A minibinder against a PIN-like domain protein from Campylobacter jejuni

The binder covered a surface of two parts on this PIN-like domain-containing protein from Campylobacter jejuni. One was a largely hydrophobic patch formed by a short helix, the loop before it and a neighbouring strand. The other, from the C-terminal part of the chain, mixed aromatic side chains with lysines and glutamates.

Target sequence: MRAYLIDAENINLDHFFNQYHFDKKDKKSVFYLVGNANIHFSFHSLSFLCKHKFKIHTFTQVSKDYADKIILTLLGTISKKPKIKKIFIVSNDKIFDHLEYIRISFKKNIKLVKFNNQTNPPATPKPSKIEVYFSKNKENILALKNQAQNKADFHNLLAKNHSCGAEIYAFIKEKYPKWLKAFNDKENTKNV

Starting binder, 63 residues: MEEYSMMMDEVANEMVRLLAEAKNPEELRKQFEKLIEEVKDFLTDEELEKIKEVMEKLIERME

The two are predicted to dock like this:
């Protein structure tokens, strides 16, 4: 079994899980994710983790190098497990560059994996202001959609109830076209 | 190469939060069912099915 100790404060998880080359021996890998309470997961990364054993270690305290302390503590703990044949520390932090004492003391195969957090946009871009607004107001916006008699009425209700109503409508047209398709049967039935 | 909506990523993070807070598989299942009801209108049928598959795998890991 292989163990991965991943510094989520230093490593972009989505980039790592999308780009890192796992081999056949990784089918029985266990992943220890270490970061503050705001660790973010794409659905893709969570789906990958669900094919494996994983554990998430979060901390609420703001402290420099706290993730490094947790990773080193986990390293000591899992190094005593005979089923774990190889340990990967996934971090670009230089604190992990000199592990020879730890390798000798625990008699364990420990590899440092440095991972280039490319500046290219991730597959999961930063959400826009309108996407965040929609998420916070989703129940109200859905209620307006259900109240509306047609697309024009829905647009007007959004504009009446939200200062960004036009932007909300454009966002729905792009991301949730099914909502607007529901009005197609009613769009041909005006006030008759 | 699958691209998932922002809502899928929001659901993923909520599932992880619920997993960390749950005491037993029955509680986690109830919370996941509540989450599905809150988000089903914002997801395609395919997205919802994928979420349910991940939810079942997370519940199985508690057992």
């Amino acid at each position: 079994m292989r163990a991965y100790l991943i510094d989520a404060e230093n490593i972009n998880l989505d980039h790592f899980f999308n780009q890192y080359h796992f081999d056949k021996k990784d089918k029985k890998s266990v992943f220890y994710l270490v970061g503050n309470a705001n660790i973010h997961f794409s659905f893709h990364s969570l789906s990958f983790l669900c094919k494996h054993k994983f554990k998430i270690h979060t901390f609420t305290q703001v402290s420099k190098d706290y993730a490094d302390k947790i990773i080193l503590t986990l390293l000591g703990t899992i190094s005593k497990k005979p089923k774990i044949k190889k340990i990967f520390i996934v971090s670009n932090d230089k604190i992990f560059d000199h592990l020879e004492y730890i390798r000798i003391s625990f008699k364990k195969n420990i590899k440092l994996v440095k991972f280039n957090n490319q500046t290219n946009p991730p597959a999961t871009p930063k959400p826009s202001k309108i996407e965040v607004y929609f998420s916070k107001n989703k129940e109200n916006i859905l209620a307006l959609k259900n109240q509306a008699q047609n697309k024009a009425d829905f647009h007007n209700l959004l504009a009446k109830n939200h200062s960004c109503g036009a932007e909300i409508y454009a966002f729905i047209k792009e991301k949730y076209p099914k909502w607007l398709k529901a009005f197609n049967d009613k769009e041909n039935t005006k006030n008759v | 190469m699958e691209e998932y909506s922002m809502m899928m990523d929001e659901v993923a993070n909520e599932m992880v939060r619920l997993l960390a807070e749950a005491k037993n598989p029955e509680e986690l299942r109830k919370q996941f069912e509540k989450l599905i009801e809150e988000v089903k209108d914002f997801l395609t049928d395919e997205e919802l099915e994928k979420i349910k598959e991940v939810m079942e795998k997370l519940i199985e890991r508690m057992e």

The binder's first and third helices closed around target Phe43, using Met8, Ala12, Met15, Lys50, Ile51 and Val54. On the other patch, binder Phe42 reached from a loop to target Phe134, Lys138, Leu142 and Trp179.

All structures and outcomes here were computed, and none has experimental support. At each step a script mutated the best design so far, the parent, and the variant was compared with it.

Step 1. Mutating methionine 15 to alanine and lysine 50 to tyrosine probably impaired binding. Met15, in the first helix, had packed against target Phe43 and Leu46, and alanine kept no steady contact. Tyr50, in the third helix, lay against target Phe43 as the lysine had. Losing the methionine's hydrophobic surface is a plausible cause, but the tyrosine may have contributed. The parent was kept.

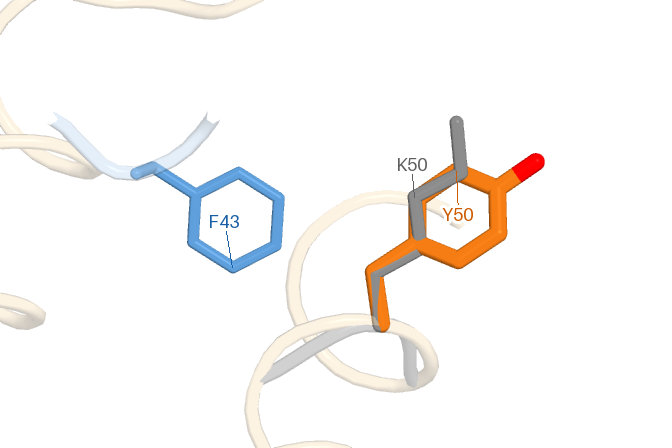
Lysine 50 to tyrosine beside target Phe43, with the old binder laid onto the new pose; the old side chain is gray, the new one orange and the target's residues blue. Each close-up shows one of several predicted models, with close polar atoms joined by dashes; some don't hold up in repeat predictions, and the text doesn't count them.

Step 2. With alanine 20 to leucine, the complex was likely tighter than the parent's. The alanine, further along the first helix, had made no steady contact, whereas leucine reached Ile56 on the target's strand. Pairing these aliphatic side chains presumably extended the buried hydrophobic surface. This variant became the parent.

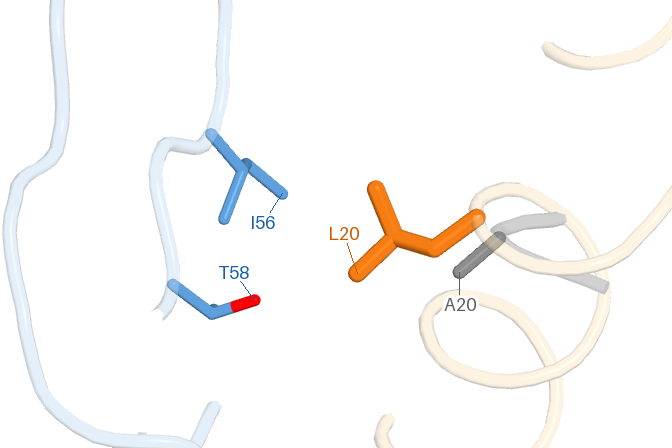
Alanine 20 to leucine, with target Ile56 and Thr58.

Step 3. The tyrosine 4 to lysine variant was predicted to bind about as well as the parent. From the binder's N-terminal loop, the tyrosine had rested on target Phe43 and His44, while the lysine settled on nothing. The ring apparently added little, perhaps because other binder residues already surrounded target Phe43. The mutation was not retained.

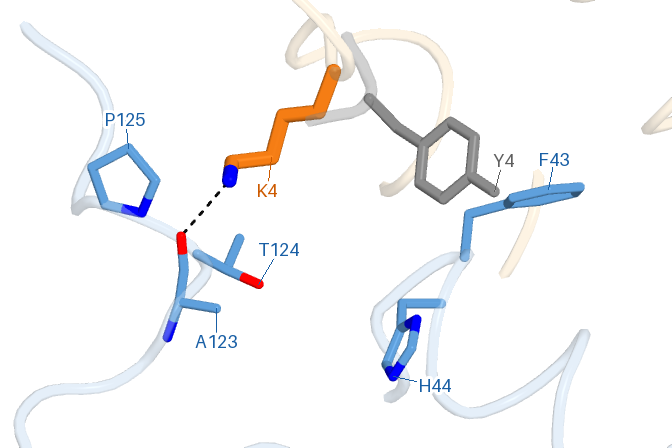
Tyrosine 4 to lysine, with target Phe43, His44 and Ala123 to Pro125.

Step 4. Aspartate 45 to glutamate, together with lysine 50 to threonine, probably weakened binding. Asp45, in the third helix, had formed a salt bridge with target Lys178; glutamate, despite its equal charge, held no steady contact. Thr50 still touched target Phe43. Elsewhere, binder Tyr4 left target Phe43, and binder Met6 traded target Pro127 for Lys175. The broken bridge could explain the result, but this step and the first both removed Lys50, whose long aliphatic stem may suit the target's ring. The parent stood.

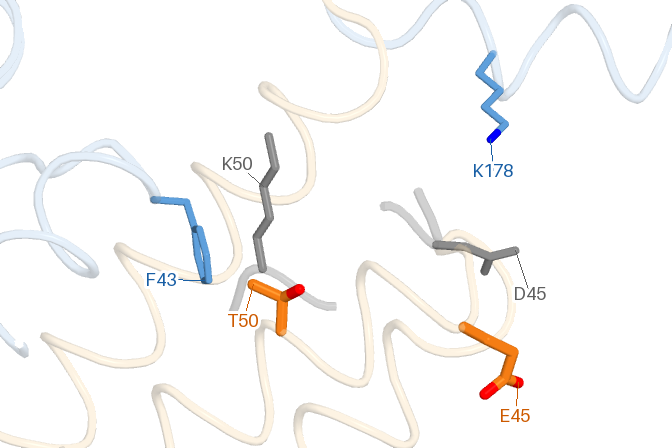
Lysine 50 to threonine and aspartate 45 to glutamate, with target Phe43 and Lys178.

Step 5. The complex bearing lysine 40 to isoleucine and leucine 43 to phenylalanine was likely no different in strength from the parent's. Both positions lay in the loop before the third helix. A backbone hydrogen bond from position 40 to target Lys178 gave way to a glancing contact, and the new phenylalanine only brushed target Tyr176 and Lys178. Binder Glu3 gained packing on target Thr124 and Pro125, and binder Asp41 on target Trp179. The added hydrophobic groups seemed to find little to cover, and neither was kept.

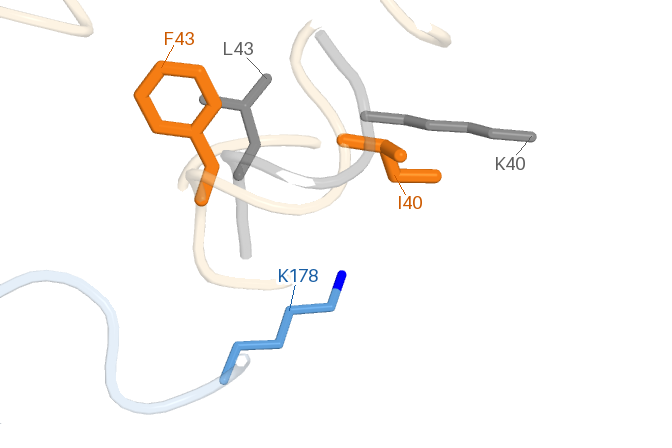
Leucine 43 to phenylalanine and lysine 40 to isoleucine, with target Lys178.

Step 6. The variant with methionine 6 to lysine and asparagine 13 to aspartate, both in the first helix, was expected to bind much like the parent. Lys6 kept the methionine's packing on target Pro127 but not on Glu131. Asp13, close in shape to asparagine, preserved the hydrogen bonds to target His40 and the Phe41 backbone, though it no longer packed on Phe41. Those preserved bonds may explain the tolerance. The parent remained.

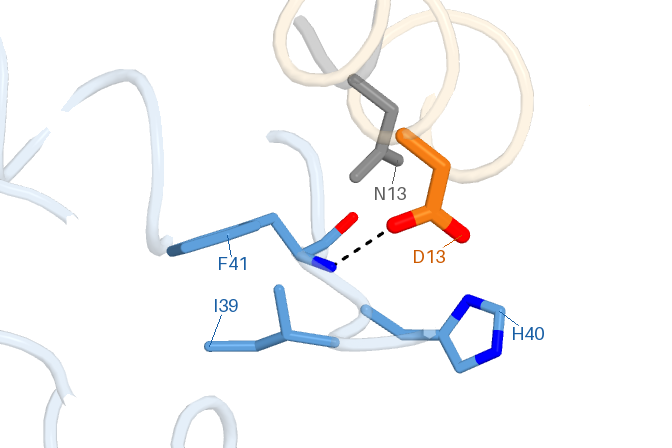
Asparagine 13 to aspartate, with target Ile39, His40 and Phe41.

Step 7. Tyrosine 4 to valine with arginine 61 to asparagine probably made no difference to binding. Valine, like lysine earlier, gave up the contacts with target Phe43 and His44. Near the end of the third helix, Asn61 packed on target Phe54 and hydrogen-bonded to its backbone just as arginine had, suggesting that the positive charge was dispensable. Binder Ala12 lost its packing on target Leu46, and binder Asp41 its backbone bond to target Trp179, without evident cost. Neither mutation went forward.

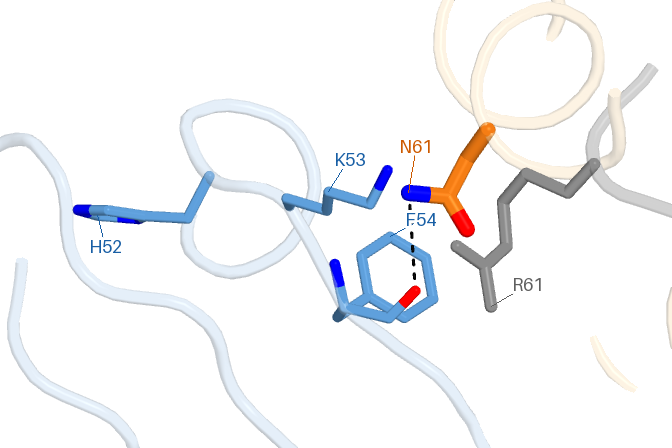
Arginine 61 to asparagine, with target His52, Lys53 and Phe54.

Step 8. With tyrosine 4 to phenylalanine, the complex was likely about as tight as the parent's. The ring stayed on target Phe43, but without the hydroxyl it no longer contacted target His44. Since charged, aliphatic and aromatic replacements had all fared alike, this position seemed to carry little of the interface. Tyrosine stayed.

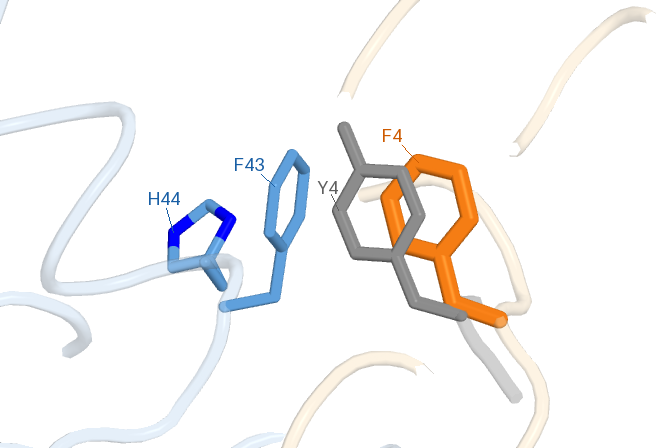
Tyrosine 4 to phenylalanine, with target Phe43 and His44.

Step 9. The leucine 58 to valine variant had roughly the parent's predicted affinity. Leucine had packed from the third helix against target Leu46, Cys50 and Phe54, whereas the shorter valine only grazed Leu46 and Cys50. Binder Asn13 also lost its hydrogen bond to target His40, and binder Met15 its packing on target Phe43, while binder Glu3 gained target Pro125. The contacts do not explain why these losses cost so little. The parent was unchanged.

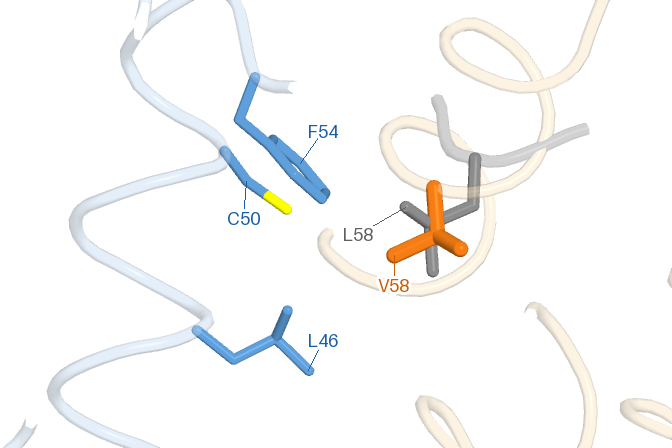
Leucine 58 to valine, with target Leu46, Cys50 and Phe54.

Step 10. Alanine 12 to methionine with aspartate 41 to isoleucine probably impaired binding severely. The variant could not be placed reliably on the target, so there were no new contacts to read. Ala12 had sat against target Phe43 and Leu46, where a methionine might well lack room. Asp41 had bonded through its backbone to target Trp179, and a branched hydrophobic residue might distort that binder loop. Either mutation could have been responsible, and both were discarded.

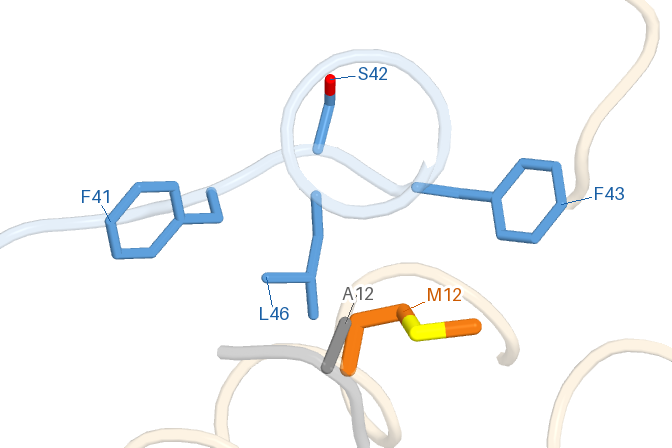
Alanine 12 to methionine, with target Phe41, Ser42, Phe43 and Leu46.

Step 11. With glutamate 3 to tyrosine and methionine 7 to glutamate, the complex was likely tighter than the parent's. Glu3, in the N-terminal loop, had held no steady contact, but tyrosine packed on target Pro125, a common pairing of rings. Met7, early in the first helix, had merely skimmed target Tyr176; glutamate lay along target Lys138 and formed a salt bridge with it. Binder Leu19, Asp41 and Phe42 also gained packing on target Phe54, Leu142 and Glu139, respectively. Both mutations made chemical sense, though their contributions could not be separated. The pair entered the parent.

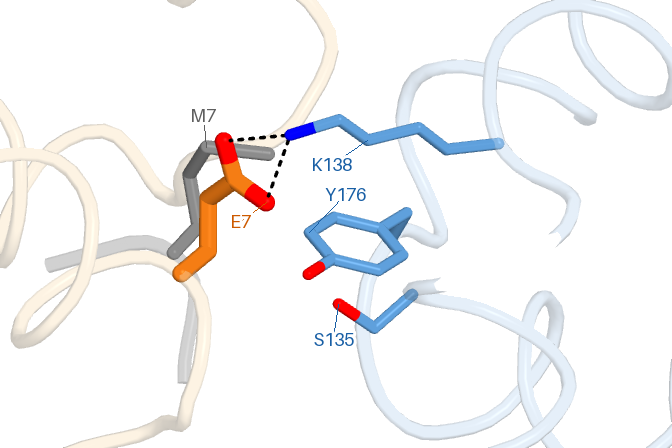
Methionine 7 to glutamate, with target Ser135, Lys138 and Tyr176.

Step 12. The variant with glutamate 2 to lysine and proline 25 to alanine was predicted to bind about the same as the parent. Position 2 only brushed target His44 with either charge, and position 25, in the second helix, had no steady contact before or after. Binder Glu7 lost its packing on target Lys138, and binder Ala12 on target Leu46. Both mutated sites seemed too peripheral to matter, and the parent was retained.

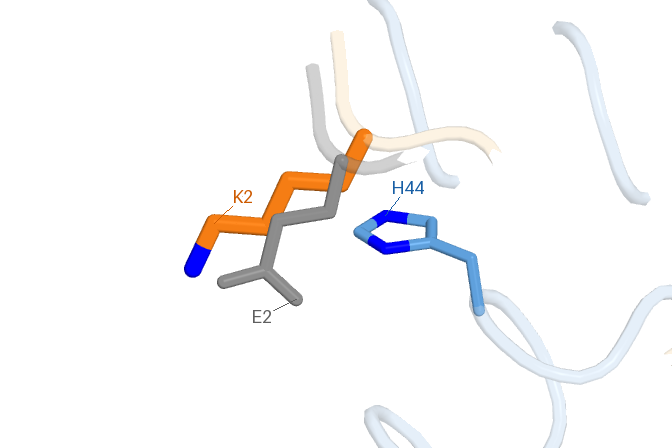
Glutamate 2 to lysine, with target His44.

Step 13. Lysine 57 to arginine with arginine 61 to glutamine probably left binding unchanged. In the third helix, Arg57 packed on target Cys50 as lysine had, and Gln61 stayed on target Phe54 while adding a hydrogen bond to the target's His52 backbone. Binder Val54 gained contact with target Cys50 as binder Leu58 lost it. This edge apparently accepted various polar side chains that preserved the packing. Neither mutation was adopted.

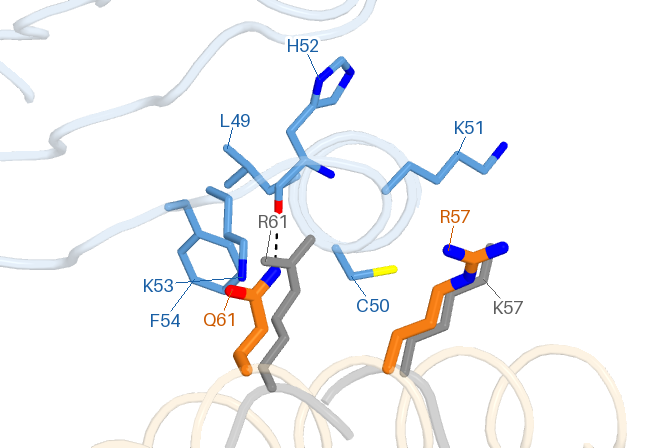
Arginine 61 to glutamine and lysine 57 to arginine, with the target stretch from Leu49 to Phe54.

Step 14. The complex bearing leucine 19 to lysine and leucine 20 to isoleucine was likely looser than the parent's. Lys19 lost the leucine's packing on target Phe54, while Ile20 still reached target Ile56. The binder shifted, so that its Tyr3 left target Pro125, and its Met6 lost both target Pro127 and a backbone bond to target Glu131. A charge beside the hydrophobic strand seems the likelier cause, though isoleucine's branching may also have disturbed the first helix. The parent stood.

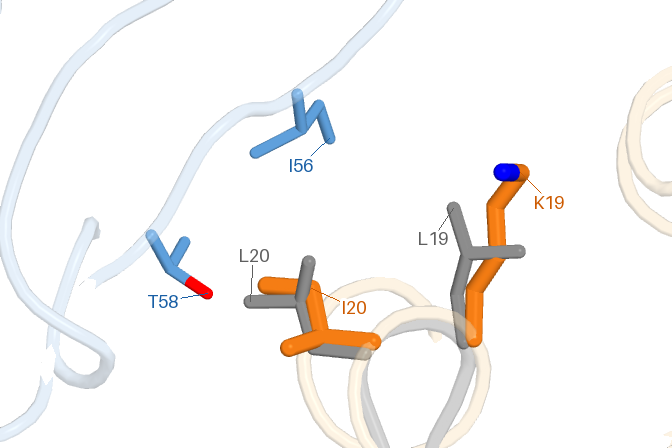
Leucine 20 to isoleucine and leucine 19 to lysine, with target Ile56 and Thr58 and the old binder laid onto the new pose.

Step 15. The variant with phenylalanine 42 to tryptophan and valine 54 to leucine was predicted to bind worse than the parent. Phe42 had nestled among target Phe134, Lys138, Glu139, Leu142 and Trp179, its backbone bonded to target Tyr176. In a shifted pose, tryptophan lay instead on target Lys129, Tyr133 and Cys164. Binder Leu54 kept valine's contacts with target Phe43, Leu46 and Ser47 and added Cys50. Binder Glu7, Lys40 and Asp41 found new partners, but Tyr3 and Met6 lost the same contacts as in step 14. The indole may have been too large for the pocket, although the bulkier leucine could also have moved the binder. Both were rejected.

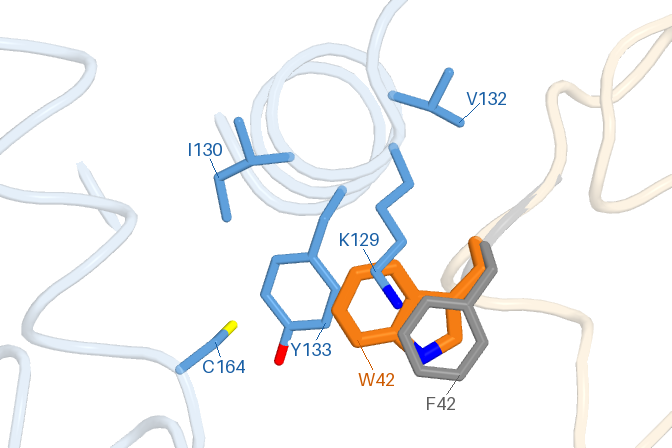
Phenylalanine 42 to tryptophan, with target Lys129, Ile130, Val132, Tyr133 and Cys164 and the old binder laid onto the new pose.

The best design was the one from step 11, carrying glutamate 3 to tyrosine, methionine 7 to glutamate and alanine 20 to leucine. Its interface was modelled with confidence, and it was predicted to bind better than the starting design.

Final binder: MEYYSMEMDEVANEMVRLLLEAKNPEELRKQFEKLIEEVKDFLTDEELEKIKEVMEKLIERME

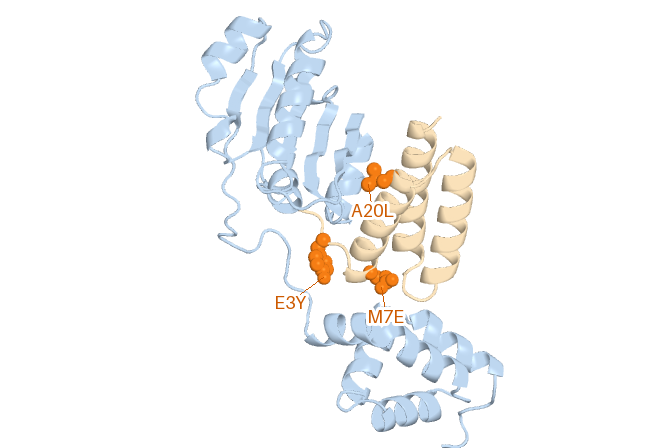
The whole final complex, with the target pale blue, the binder pale orange and the side chains that differ from the start as orange spheres.

For this target, the predictions favored hydrophobic cover running from its Phe43 and Leu46 to its Phe54 and Ile56. On the binder, that meant a small residue at 12, methionine at 15, valine at 54 and leucines at 19 and 20, with Lys50 alongside. On the other patch they favored phenylalanine at binder position 42, a ring at 3 against target Pro125, glutamate at 7 for target Lys138 and aspartate at 45 for target Lys178. Only Leu20 was isolated as a gain; the other preferences were inferred from paired mutations.

Binder positions 2, 4, 25, 57 and 61 tolerated the replacements tried. The predictions argued for caution over extra bulk at 12, 42 or 54, a branched hydrophobic residue at 41, a charge at 19, a shortened side chain at 15, and any change to Asp45 or Lys50.